Biochemist: What is the target, and what are we starting from?

Structural biologist: The target is a beta-lactamase from Acidaminococcus, possibly a single domain of it. Beta-lactamases are bacterial enzymes that break down beta-lactam antibiotics. The binder is a nanobody, and both chains are numbered sequentially, not by an antibody scheme. Nothing here has been measured at the bench: structures and binding effects alike are computed predictions.

Biochemist: These are the two sequences.

Target: MKGGIVVETWDALQKDVEMYLAKRPGKTAVSCWLLTEKQGFSIGGKNELPSASLIKLLVLVELCEEVRRGRANLKEAISILGPAITGGDGIIKELKIGHTFTLEELATLMIIVSDNEAANQLIDRLGMKAINERAKKLGLAQTHLGRLMMADASGEKERDNWTSADDTVHLLRVICETAKTGSPLGRWMISLLARQQQEGGLRRNLPDFVQVAHKCGNLAGVEHDAGIFFGKRPYLLAVLTTEQPASYVGRETIGMVSLLCARAFGLLG

Starting binder: QVQLVESGGGLVQPGRSLRLSCAASGYIIAFNDMAWYRQAPGKQRELVASIDMFSSTNYADSVKGRFTISRDNGKNTVYLQMNSLKPEDTAVYYCNVDNTDYWGQGTQVTVSS

Backbone model:
Amino acid sequence: MKGGIVVETWDALQKDVEMYLAKRPGKTAVSCWLLTEKQGFSIGGKNELPSASLIKLLVLVELCEEVRRGRANLKEAISILGPAITGGDGIIKELKIGHTFTLEELATLMIIVSDNEAANQLIDRLGMKAINERAKKLGLAQTHLGRLMMADASGEKERDNWTSADDTVHLLRVICETAKTGSPLGRWMISLLARQQQEGGLRRNLPDFVQVAHKCGNLAGVEHDAGIFFGKRPYLLAVLTTEQPASYVGRETIGMVSLLCARAFGLLG
Amino acid sequence: QVQLVESGGGLVQPGRSLRLSCAASGYIIAFNDMAWYRQAPGKQRELVASIDMFSSTNYADSVKGRFTISRDNGKNTVYLQMNSLKPEDTAVYYCNVDNTDYWGQGTQVTVSS
């Protein structure tokens, strides 16, 4: 049903999500925000959690800011030279050393397949200091880039990567507001998120025709997904799970929370 | 290849309504701004209505209150509901993506007694 959602409807949705989460293993934080109504709900949304690959949203936002300022150019190229190519997610680790990629191509790989080498090349190019100053400027109180992808945190929390469900939704809001101004860079960020190839979370229980612009993340015991849902009632949803016994369990939780929101907001018809 | 196909035009009497459709293929409208333009004989093409990816709308002054743009992302389709039609609404109506060179072939609307 389009339009007419009231405060009581929000309370009913939040209660349904809380009842579902009470039956699920581990811990789950949820942040949801209706862009037009400028209202939403939050469950543990300020909890500082391991970001996994969600931190790549902040890297993307800082890249776009540096391009806007003329301090970076998307056509600028970086050669991937050994000896240590970053492991984990991505495809660059599977290619010969010496390939050259533009910043645009690195951002694409960082987002659509969560490529860790692409992310680390961008972090090196932009600088951790600039990326973290962006987080401060945006008011992202629980978000911090403390290490490169796949780097050892050495047991120190300040040297690890953190975010929260609320901060993740705020990053998505920044992307949406940038695009709403007609900015080609804002539209580009959304286009990357729309071409996401890792589909096991927010879209898990949704019909194939539903399009979500999103970014996911995972580590041992951690499964996150966060995205932009379009339509007459566009909304943002971040579902972050920790202490999960297995990856599929966290993704099941993400998928059901997403379905509950999609039904409540009339996305499914 | 991007293809936009307009339909729903025709000949109608003043005061009547028409609903135009623009079906897209090879392009996902959900992530883009969409617009309707029209061109009357001997005149320049003009913006009629636009709808952004967040469903915010904008209208030319000449159609405000009479025309409604909408989108159905599930059908990859944009609509223009045209009520209280006037002879001056006579034109070929074109669908457009994001002020790009992606245009449909157009659909003729003729409002005449």

Biochemist: Where does the binder sit?

Structural biologist: In the model, it sits on a surface built from helices, one strand and several loops. From CDR1, Ile28 packs against the target's Gln211, Phe31 against Ala194, Gln211 and Phe230, and Asp33 forms a salt bridge with Arg187. From CDR2, Met53 packs against Ile190 and Phe230, while Phe54 reaches Leu35, Cys176, Lys180, Phe230 and Pro234. The Ser55 side chain hydrogen-bonds to the backbone of Gly231.

Biochemist: Start with S56D in CDR2, where Ser56 only grazes the target's Lys180. My supervisor wants this checked: is the S56D version a better binder than the parent sequence?

Structural biologist: No, the two are predicted to be on par, so the parent sequence stays. Asp56 does form a salt bridge with Lys180, as opposite charges allow, but that contact seems to add little overall.

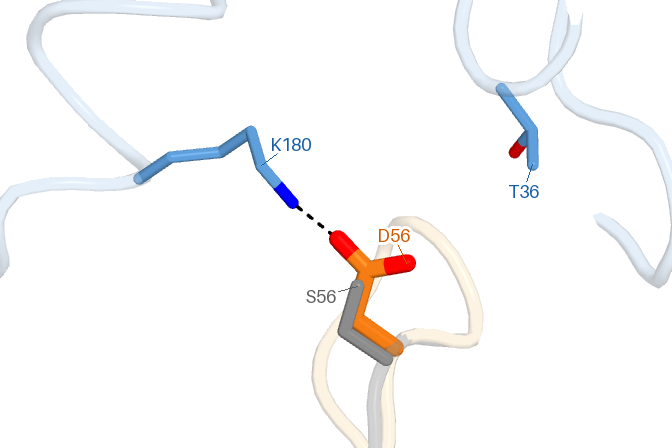
Close-up of S56D near the target's Thr36 and Lys180, with the old side chain in gray, the new one in orange and the target's residues in blue. Only one of the repeated predictions is pictured each time, with dashes for its possible hydrogen bonds; only those that persist from model to model count as bonds in the text.

Biochemist: Next is D98W in CDR3. Asp98 makes only slight contact with the target's Arg187. Does binding get worse or better with this variant?

Structural biologist: Worse, most likely, according to the prediction. The parent sequence is unchanged. Trp98 still makes only slight contact with Arg187; Met53 now packs there, but Ile28 loses Gln211. A likely reason is that a negative charge near a positive arginine has been swapped for a bulky, neutral ring.

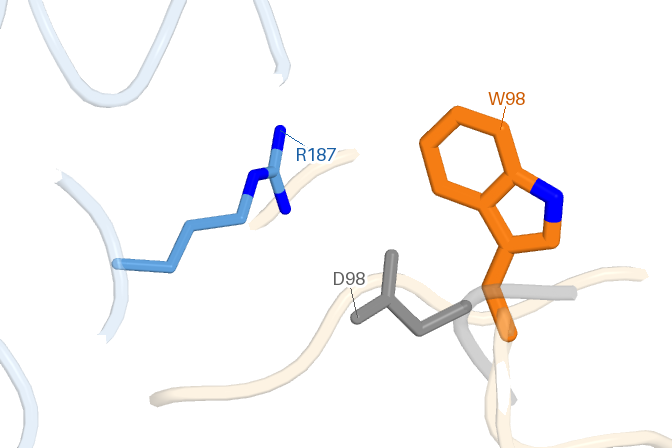
Close-up of D98W beside the target's Arg187.

Biochemist: Now S56D returns together with N99D in CDR3. Ser56 grazes Lys180, and Asn99 has no steady target contact. If both were adopted, would they be worth keeping for binding?

Structural biologist: Not especially; predicted binding barely changes, and neither edit is kept. Asp56 again bridges to Lys180, while Asp99 finds no steady partner. That fits a pair with little net effect.

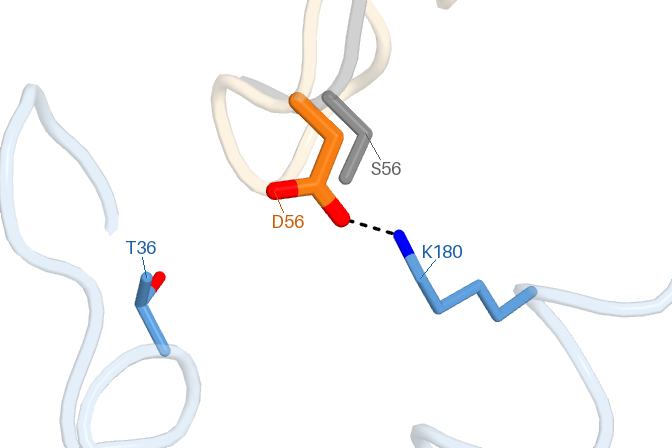
Close-up of S56D near the target's Thr36 and Lys180.

Biochemist: Say we engineer F54L and S55A into CDR2. Phe54 packs against Leu35, Cys176, Lys180, Phe230 and Pro234, and Ser55 hydrogen-bonds to the Gly231 backbone. Gain, loss, or no real change?

Structural biologist: Loss, and a large one, by prediction. The parent sequence stays. The model gives no trustworthy bound arrangement, so there are no new contacts to read. Leucine lacks the aromatic ring and alanine cannot make the side-chain hydrogen bond, but the pair cannot tell us which matters more.

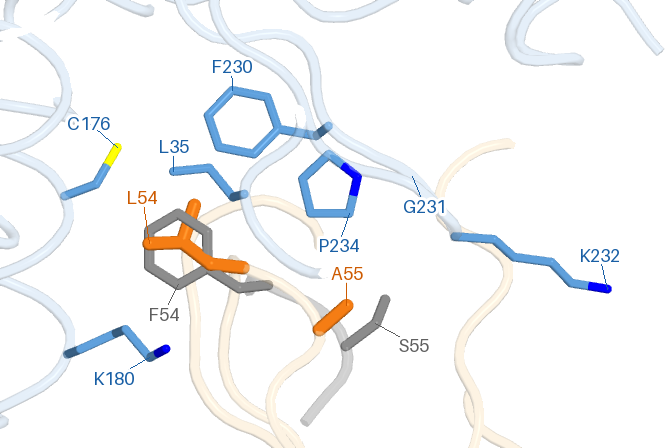
Close-up of F54L and S55A with the target's Leu35, Cys176, Lys180, Phe230, Gly231, Lys232 and Pro234.

Biochemist: The next variant combines F31P, S56D and N99D. Phe31 packs against Ala194, Gln211 and Phe230; Ser56 and Asn99 are as before. Is it a better binder than the parent sequence?

Structural biologist: No, they are predicted to be on par, and nothing carries forward. Pro31 keeps Ala194 and Phe230 but gives up Gln211. Asp56 bridges to Lys180 and Asp99 now bridges to Arg187, while Phe54 loses Phe230. The gains and losses may offset each other.

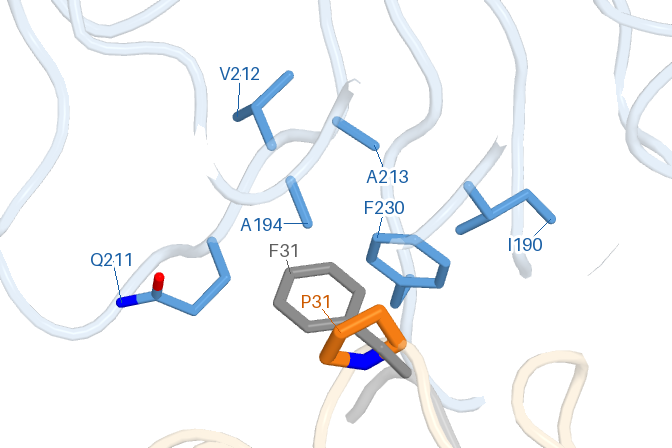
Close-up of F31P near the target's Ile190, Ala194, Gln211, Val212, Ala213 and Phe230.

Biochemist: Then I28P, F31P and T100S together. Ile28 packs against Gln211, Phe31 against Ala194, Gln211 and Phe230, and Thr100 in CDR3 has no steady contact. Does binding get worse or better?

Structural biologist: Better, most likely, by prediction. All three edits enter the parent sequence. Pro28 keeps Gln211, and Pro31 keeps Ala194 and Phe230. Ala30 gains Phe230 as Phe54 loses it, and Ser100 remains without a steady contact. The contacts don't clearly explain the gain, and the trio doesn't show which edit supplies it.

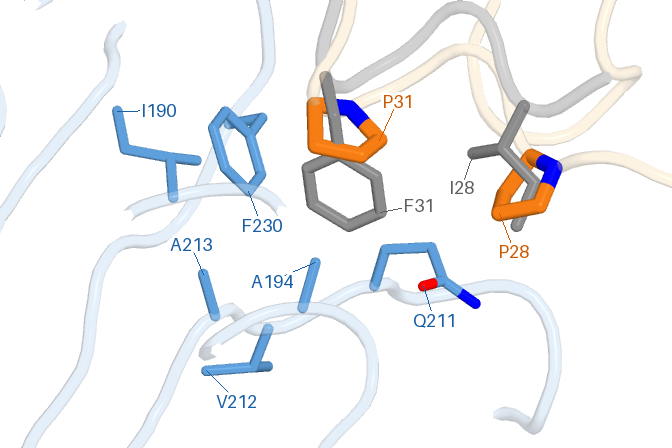
Close-up of I28P and F31P near the target's Ile190, Ala194, Gln211, Val212, Ala213 and Phe230.

Biochemist: From that parent, take P28Y, P31Y and D33E, all in CDR1. Pro28 touches Gln211, Pro31 touches Ala194 and Phe230, and Asp33 bridges to Arg187. Would these be worth keeping?

Structural biologist: No, predicted binding declines with them, so the parent sequence stands. Tyr28 keeps Gln211, and Tyr31 touches Ala194, Gln211 and Phe230. Glu33 has no steady contact, although Asp98 picks up a bridge to Arg187. Glutamate has the same charge as aspartate but is longer, which may not suit this spot; the two tyrosines could also contribute.

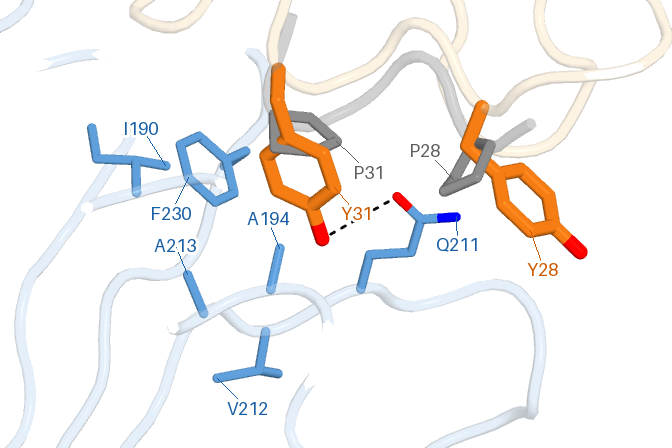
Close-up of P28Y and P31Y near the target's Ile190, Ala194, Gln211, Val212, Ala213 and Phe230.

Biochemist: Say we make S55N, where the Ser55 side chain hydrogen-bonds to the Gly231 backbone. Gain, loss, or no real change?

Structural biologist: No real change is predicted, and the parent sequence keeps serine. Asn55 makes the same kind of bond to Gly231. Both side chains are polar, which probably explains the tie.

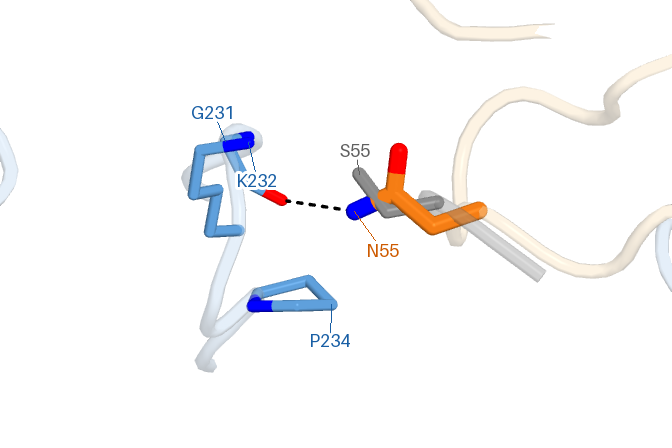
Close-up of S55N near the target's Gly231, Lys232 and Pro234.

Biochemist: Now F54L with S55G. Phe54 packs against Leu35, Cys176, Lys180 and Pro234, and Ser55 holds Gly231. Does this variant beat the parent sequence?

Structural biologist: No, it is predicted to be a far poorer binder, and the parent sequence stays. The modelled placement is too uncertain to yield contacts. The pair removes an aromatic ring and a polar side chain together, so their shares can't be separated.

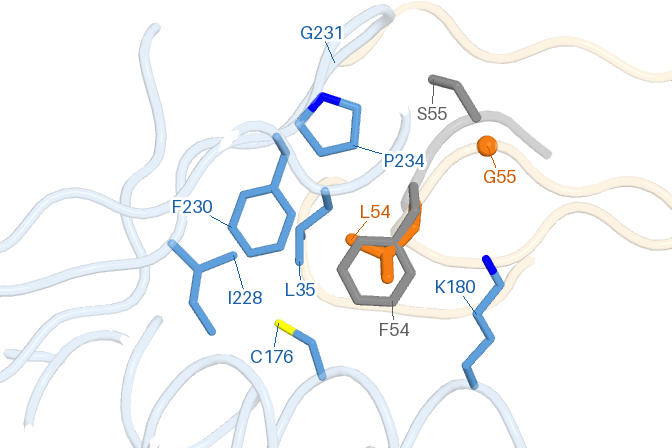
Close-up of F54L and S55G with the target's Leu35, Cys176, Lys180, Ile228, Phe230, Gly231 and Pro234.

Biochemist: Next come P28W, A30E and F54R. Pro28 touches Gln211, Ala30 touches Gln211 and Phe230, and Phe54 has the contacts just described. Worse or better?

Structural biologist: Much worse, most likely, by prediction; none of the three is kept. Again, no dependable pose emerges. Arg54 would put a positive charge where Phe54 sits beside the target's Lys180, a plausible problem, but the other two edits may share the blame.

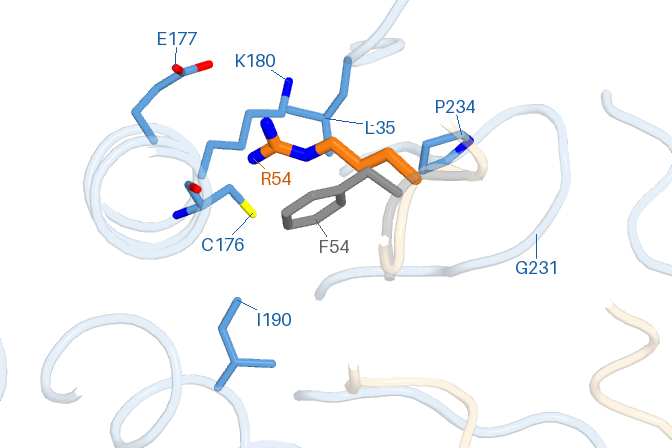
Close-up of F54R, with the variant laid onto the earlier design's pose, near the target's Leu35, Cys176, Glu177, Lys180, Ile190, Gly231 and Pro234.

Biochemist: P28T comes alone, at the CDR1 position that packs against Gln211. Would it be worth adopting?

Structural biologist: No, binding is predicted to decline, and Pro28 stays. Thr28 still packs against Gln211, so the contacts don't explain the drop. Threonine's greater polarity may be part of it.

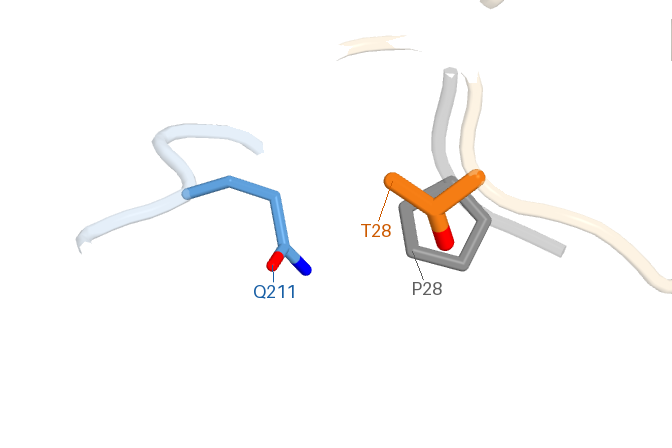
Close-up of P28T beside the target's Gln211.

Biochemist: Say N99D is made alone in the current parent, where Asn99 has no steady contact. Gain, loss, or no real change?

Structural biologist: Gain, by prediction, and N99D joins the parent sequence. Asp99 forms a salt bridge with Arg187. Asp33 also packs against that arginine, and the backbone of Asp98 hydrogen-bonds to it. Adding negative charge beside a positive side chain is the likely reason.

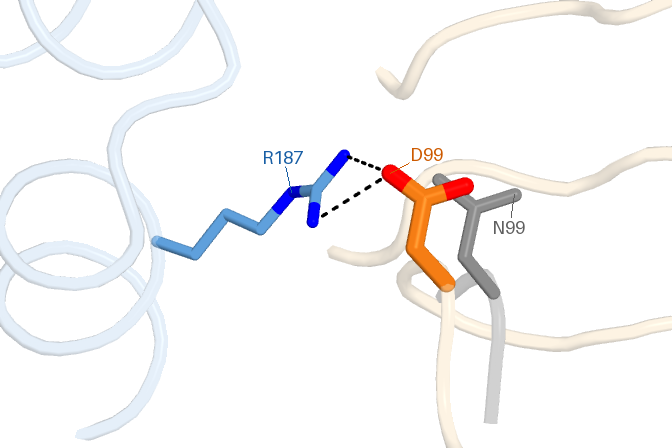
Close-up of N99D beside the target's Arg187.

Biochemist: What about F54I alone? Phe54 still packs against Leu35, Cys176, Lys180 and Pro234. Is this the better binder?

Structural biologist: No, it is predicted to be far poorer, and Phe54 remains. The model offers no reliable contacts for Ile54. Isoleucine is greasy but smaller and not aromatic, so this site probably needs more than a nonpolar side chain.

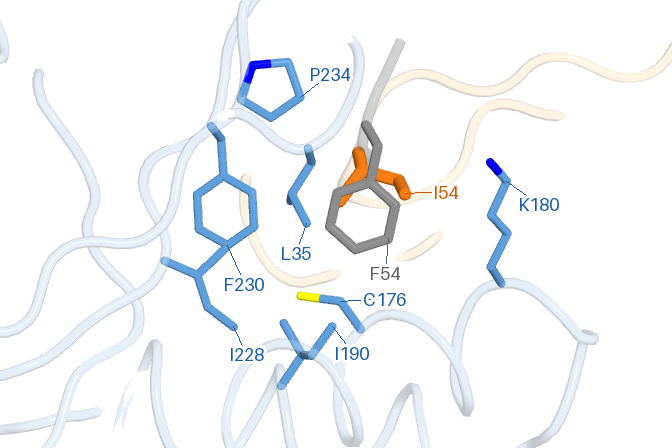
Close-up of F54I near the target's Leu35, Cys176, Lys180, Ile190, Ile228, Phe230 and Pro234.

Biochemist: Now Y27S and N32K, both in CDR1. Tyr27 only brushes the target's Ser191, and Asn32 has no steady contact. Does binding get worse or better?

Structural biologist: Better, most likely, by prediction, and both edits enter the parent sequence. Neither Ser27 nor Lys32 makes a steady target contact, so the interface doesn't explain the gain or say which edit brings it.

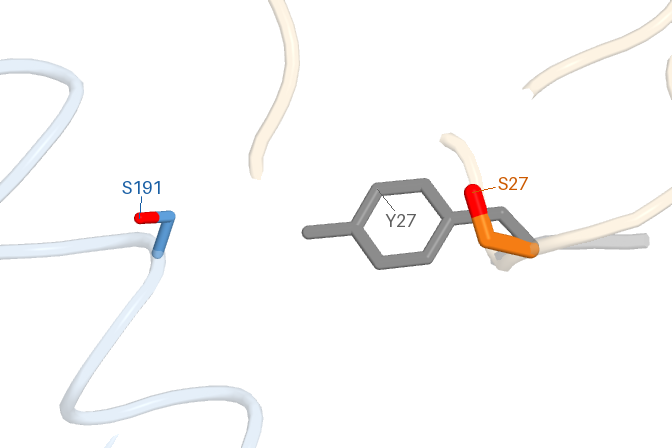
Close-up of Y27S beside the target's Ser191.

Biochemist: If A30V were adopted, would it be worth keeping? Ala30 packs against Gln211 and Phe230.

Structural biologist: No, predicted binding declines, and alanine stays. Val30 keeps both contacts, Pro31 adds Ile190 and Phe54 adds Phe230. More contacts don't bring better binding here; perhaps the extra bulk fits poorly.

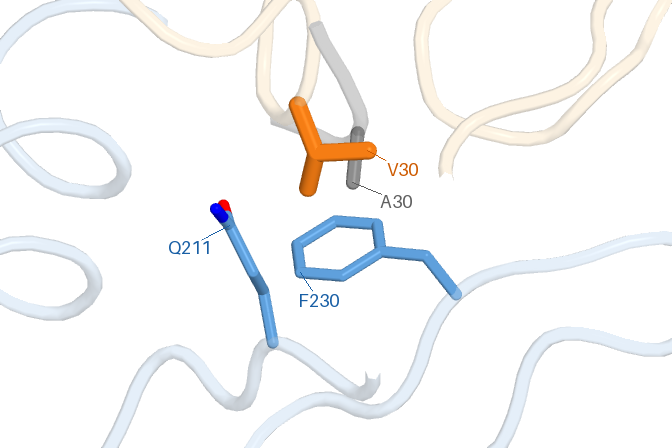
Close-up of A30V near the target's Gln211 and Phe230.

Biochemist: Say we engineer M53L and F54L together. Met53 packs against Ile190 and Phe230, and Phe54 against Leu35, Cys176, Lys180 and Pro234. Gain, loss, or no real change?

Structural biologist: A large loss is predicted, and the parent sequence stays. Leu54 keeps its predecessor's contacts and adds Phe230, while Leu53 trades Phe230 for Arg187. Asp33 no longer packs against Arg187, and Asp98 loses both its packing and its backbone hydrogen bond there. Losing the aromatic ring may matter, but the two edits can't be separated.

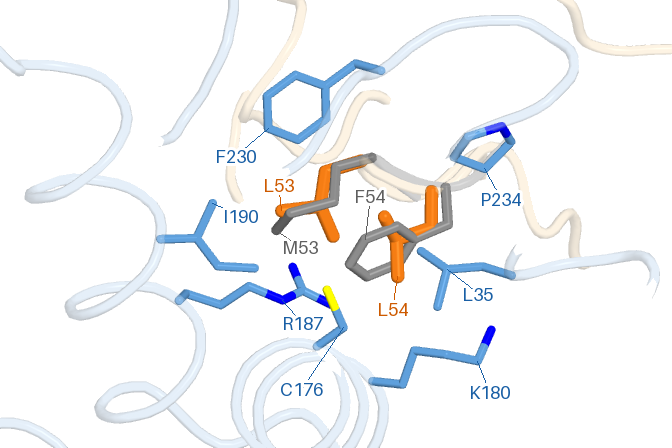
Close-up of M53L and F54L near the target's Leu35, Cys176, Lys180, Arg187, Ile190, Phe230 and Pro234.

Biochemist: And A30R, again replacing the alanine that touches Gln211 and Phe230: is it better than the parent sequence?

Structural biologist: No, it is predicted to be a far poorer binder, so Ala30 stays. Arg30 packs against the target's Arg195, and its backbone hydrogen-bonds to Gln211, while Pro28 loses Gln211. Bringing two positive charges together is a likely cost, as is the side chain's size.

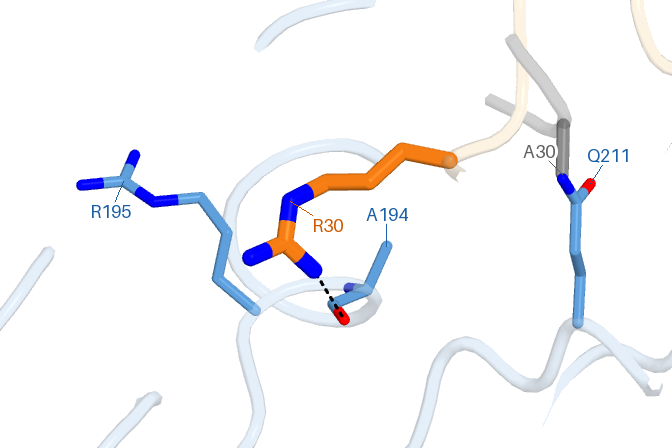
Close-up of A30R, with the old binder laid onto the new pose, near the target's Ala194, Arg195 and Gln211.

Biochemist: So which sequence is the overall best?

Structural biologist: The last parent sequence, carrying Y27S, I28P, F31P, N32K, N99D and T100S. It is predicted to bind far better than the starting design.

Final binder: QVQLVESGGGLVQPGRSLRLSCAASGSPIAPKDMAWYRQAPGKQRELVASIDMFSSTNYADSVKGRFTISRDNGKNTVYLQMNSLKPEDTAVYYCNVDDSDYWGQGTQVTVSS

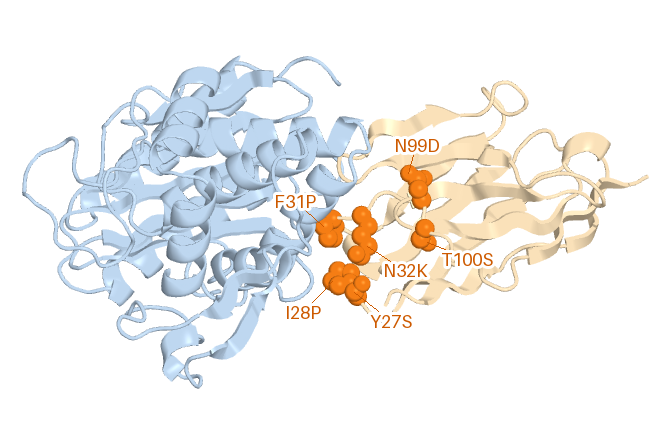
The whole final complex, with the target in pale blue, the binder in pale orange and the side chains that differ from the start as orange spheres.

Biochemist: What does this target want from a binder?

Structural biologist: The predictions favor an aromatic side chain at position 54, against Leu35, Cys176, Lys180 and Pro234. Isoleucine alone is costly there, and leucine and arginine fail in combinations. Met53 is best left in place, though leucine there was only tried alongside F54L.

Position 55 suits a polar side chain that can hydrogen-bond to the Gly231 backbone: serine and asparagine come out level. Alanine and glycine look risky, but they only appear beside F54L.

Around Arg187, the predictions favor acidic residues. Asp33, Asp98 and Asp99 all bridge to it in the final model. Replacing Asp98 with tryptophan hurts, and N99D helps when made alone in the improved parent, though it adds nothing clear in the earlier combinations. The case against glutamate at 33 is weaker, because other edits came with it.

Position 30 should stay small: valine is worse and arginine far worse. Proline at 28 is preferred to threonine, while proline at 31 is supported only as part of a helpful trio. The benefit from Y27S and N32K remains unexplained. Finally, a new salt bridge is no guarantee: Asp56 reaches Lys180 each time without a clear predicted gain.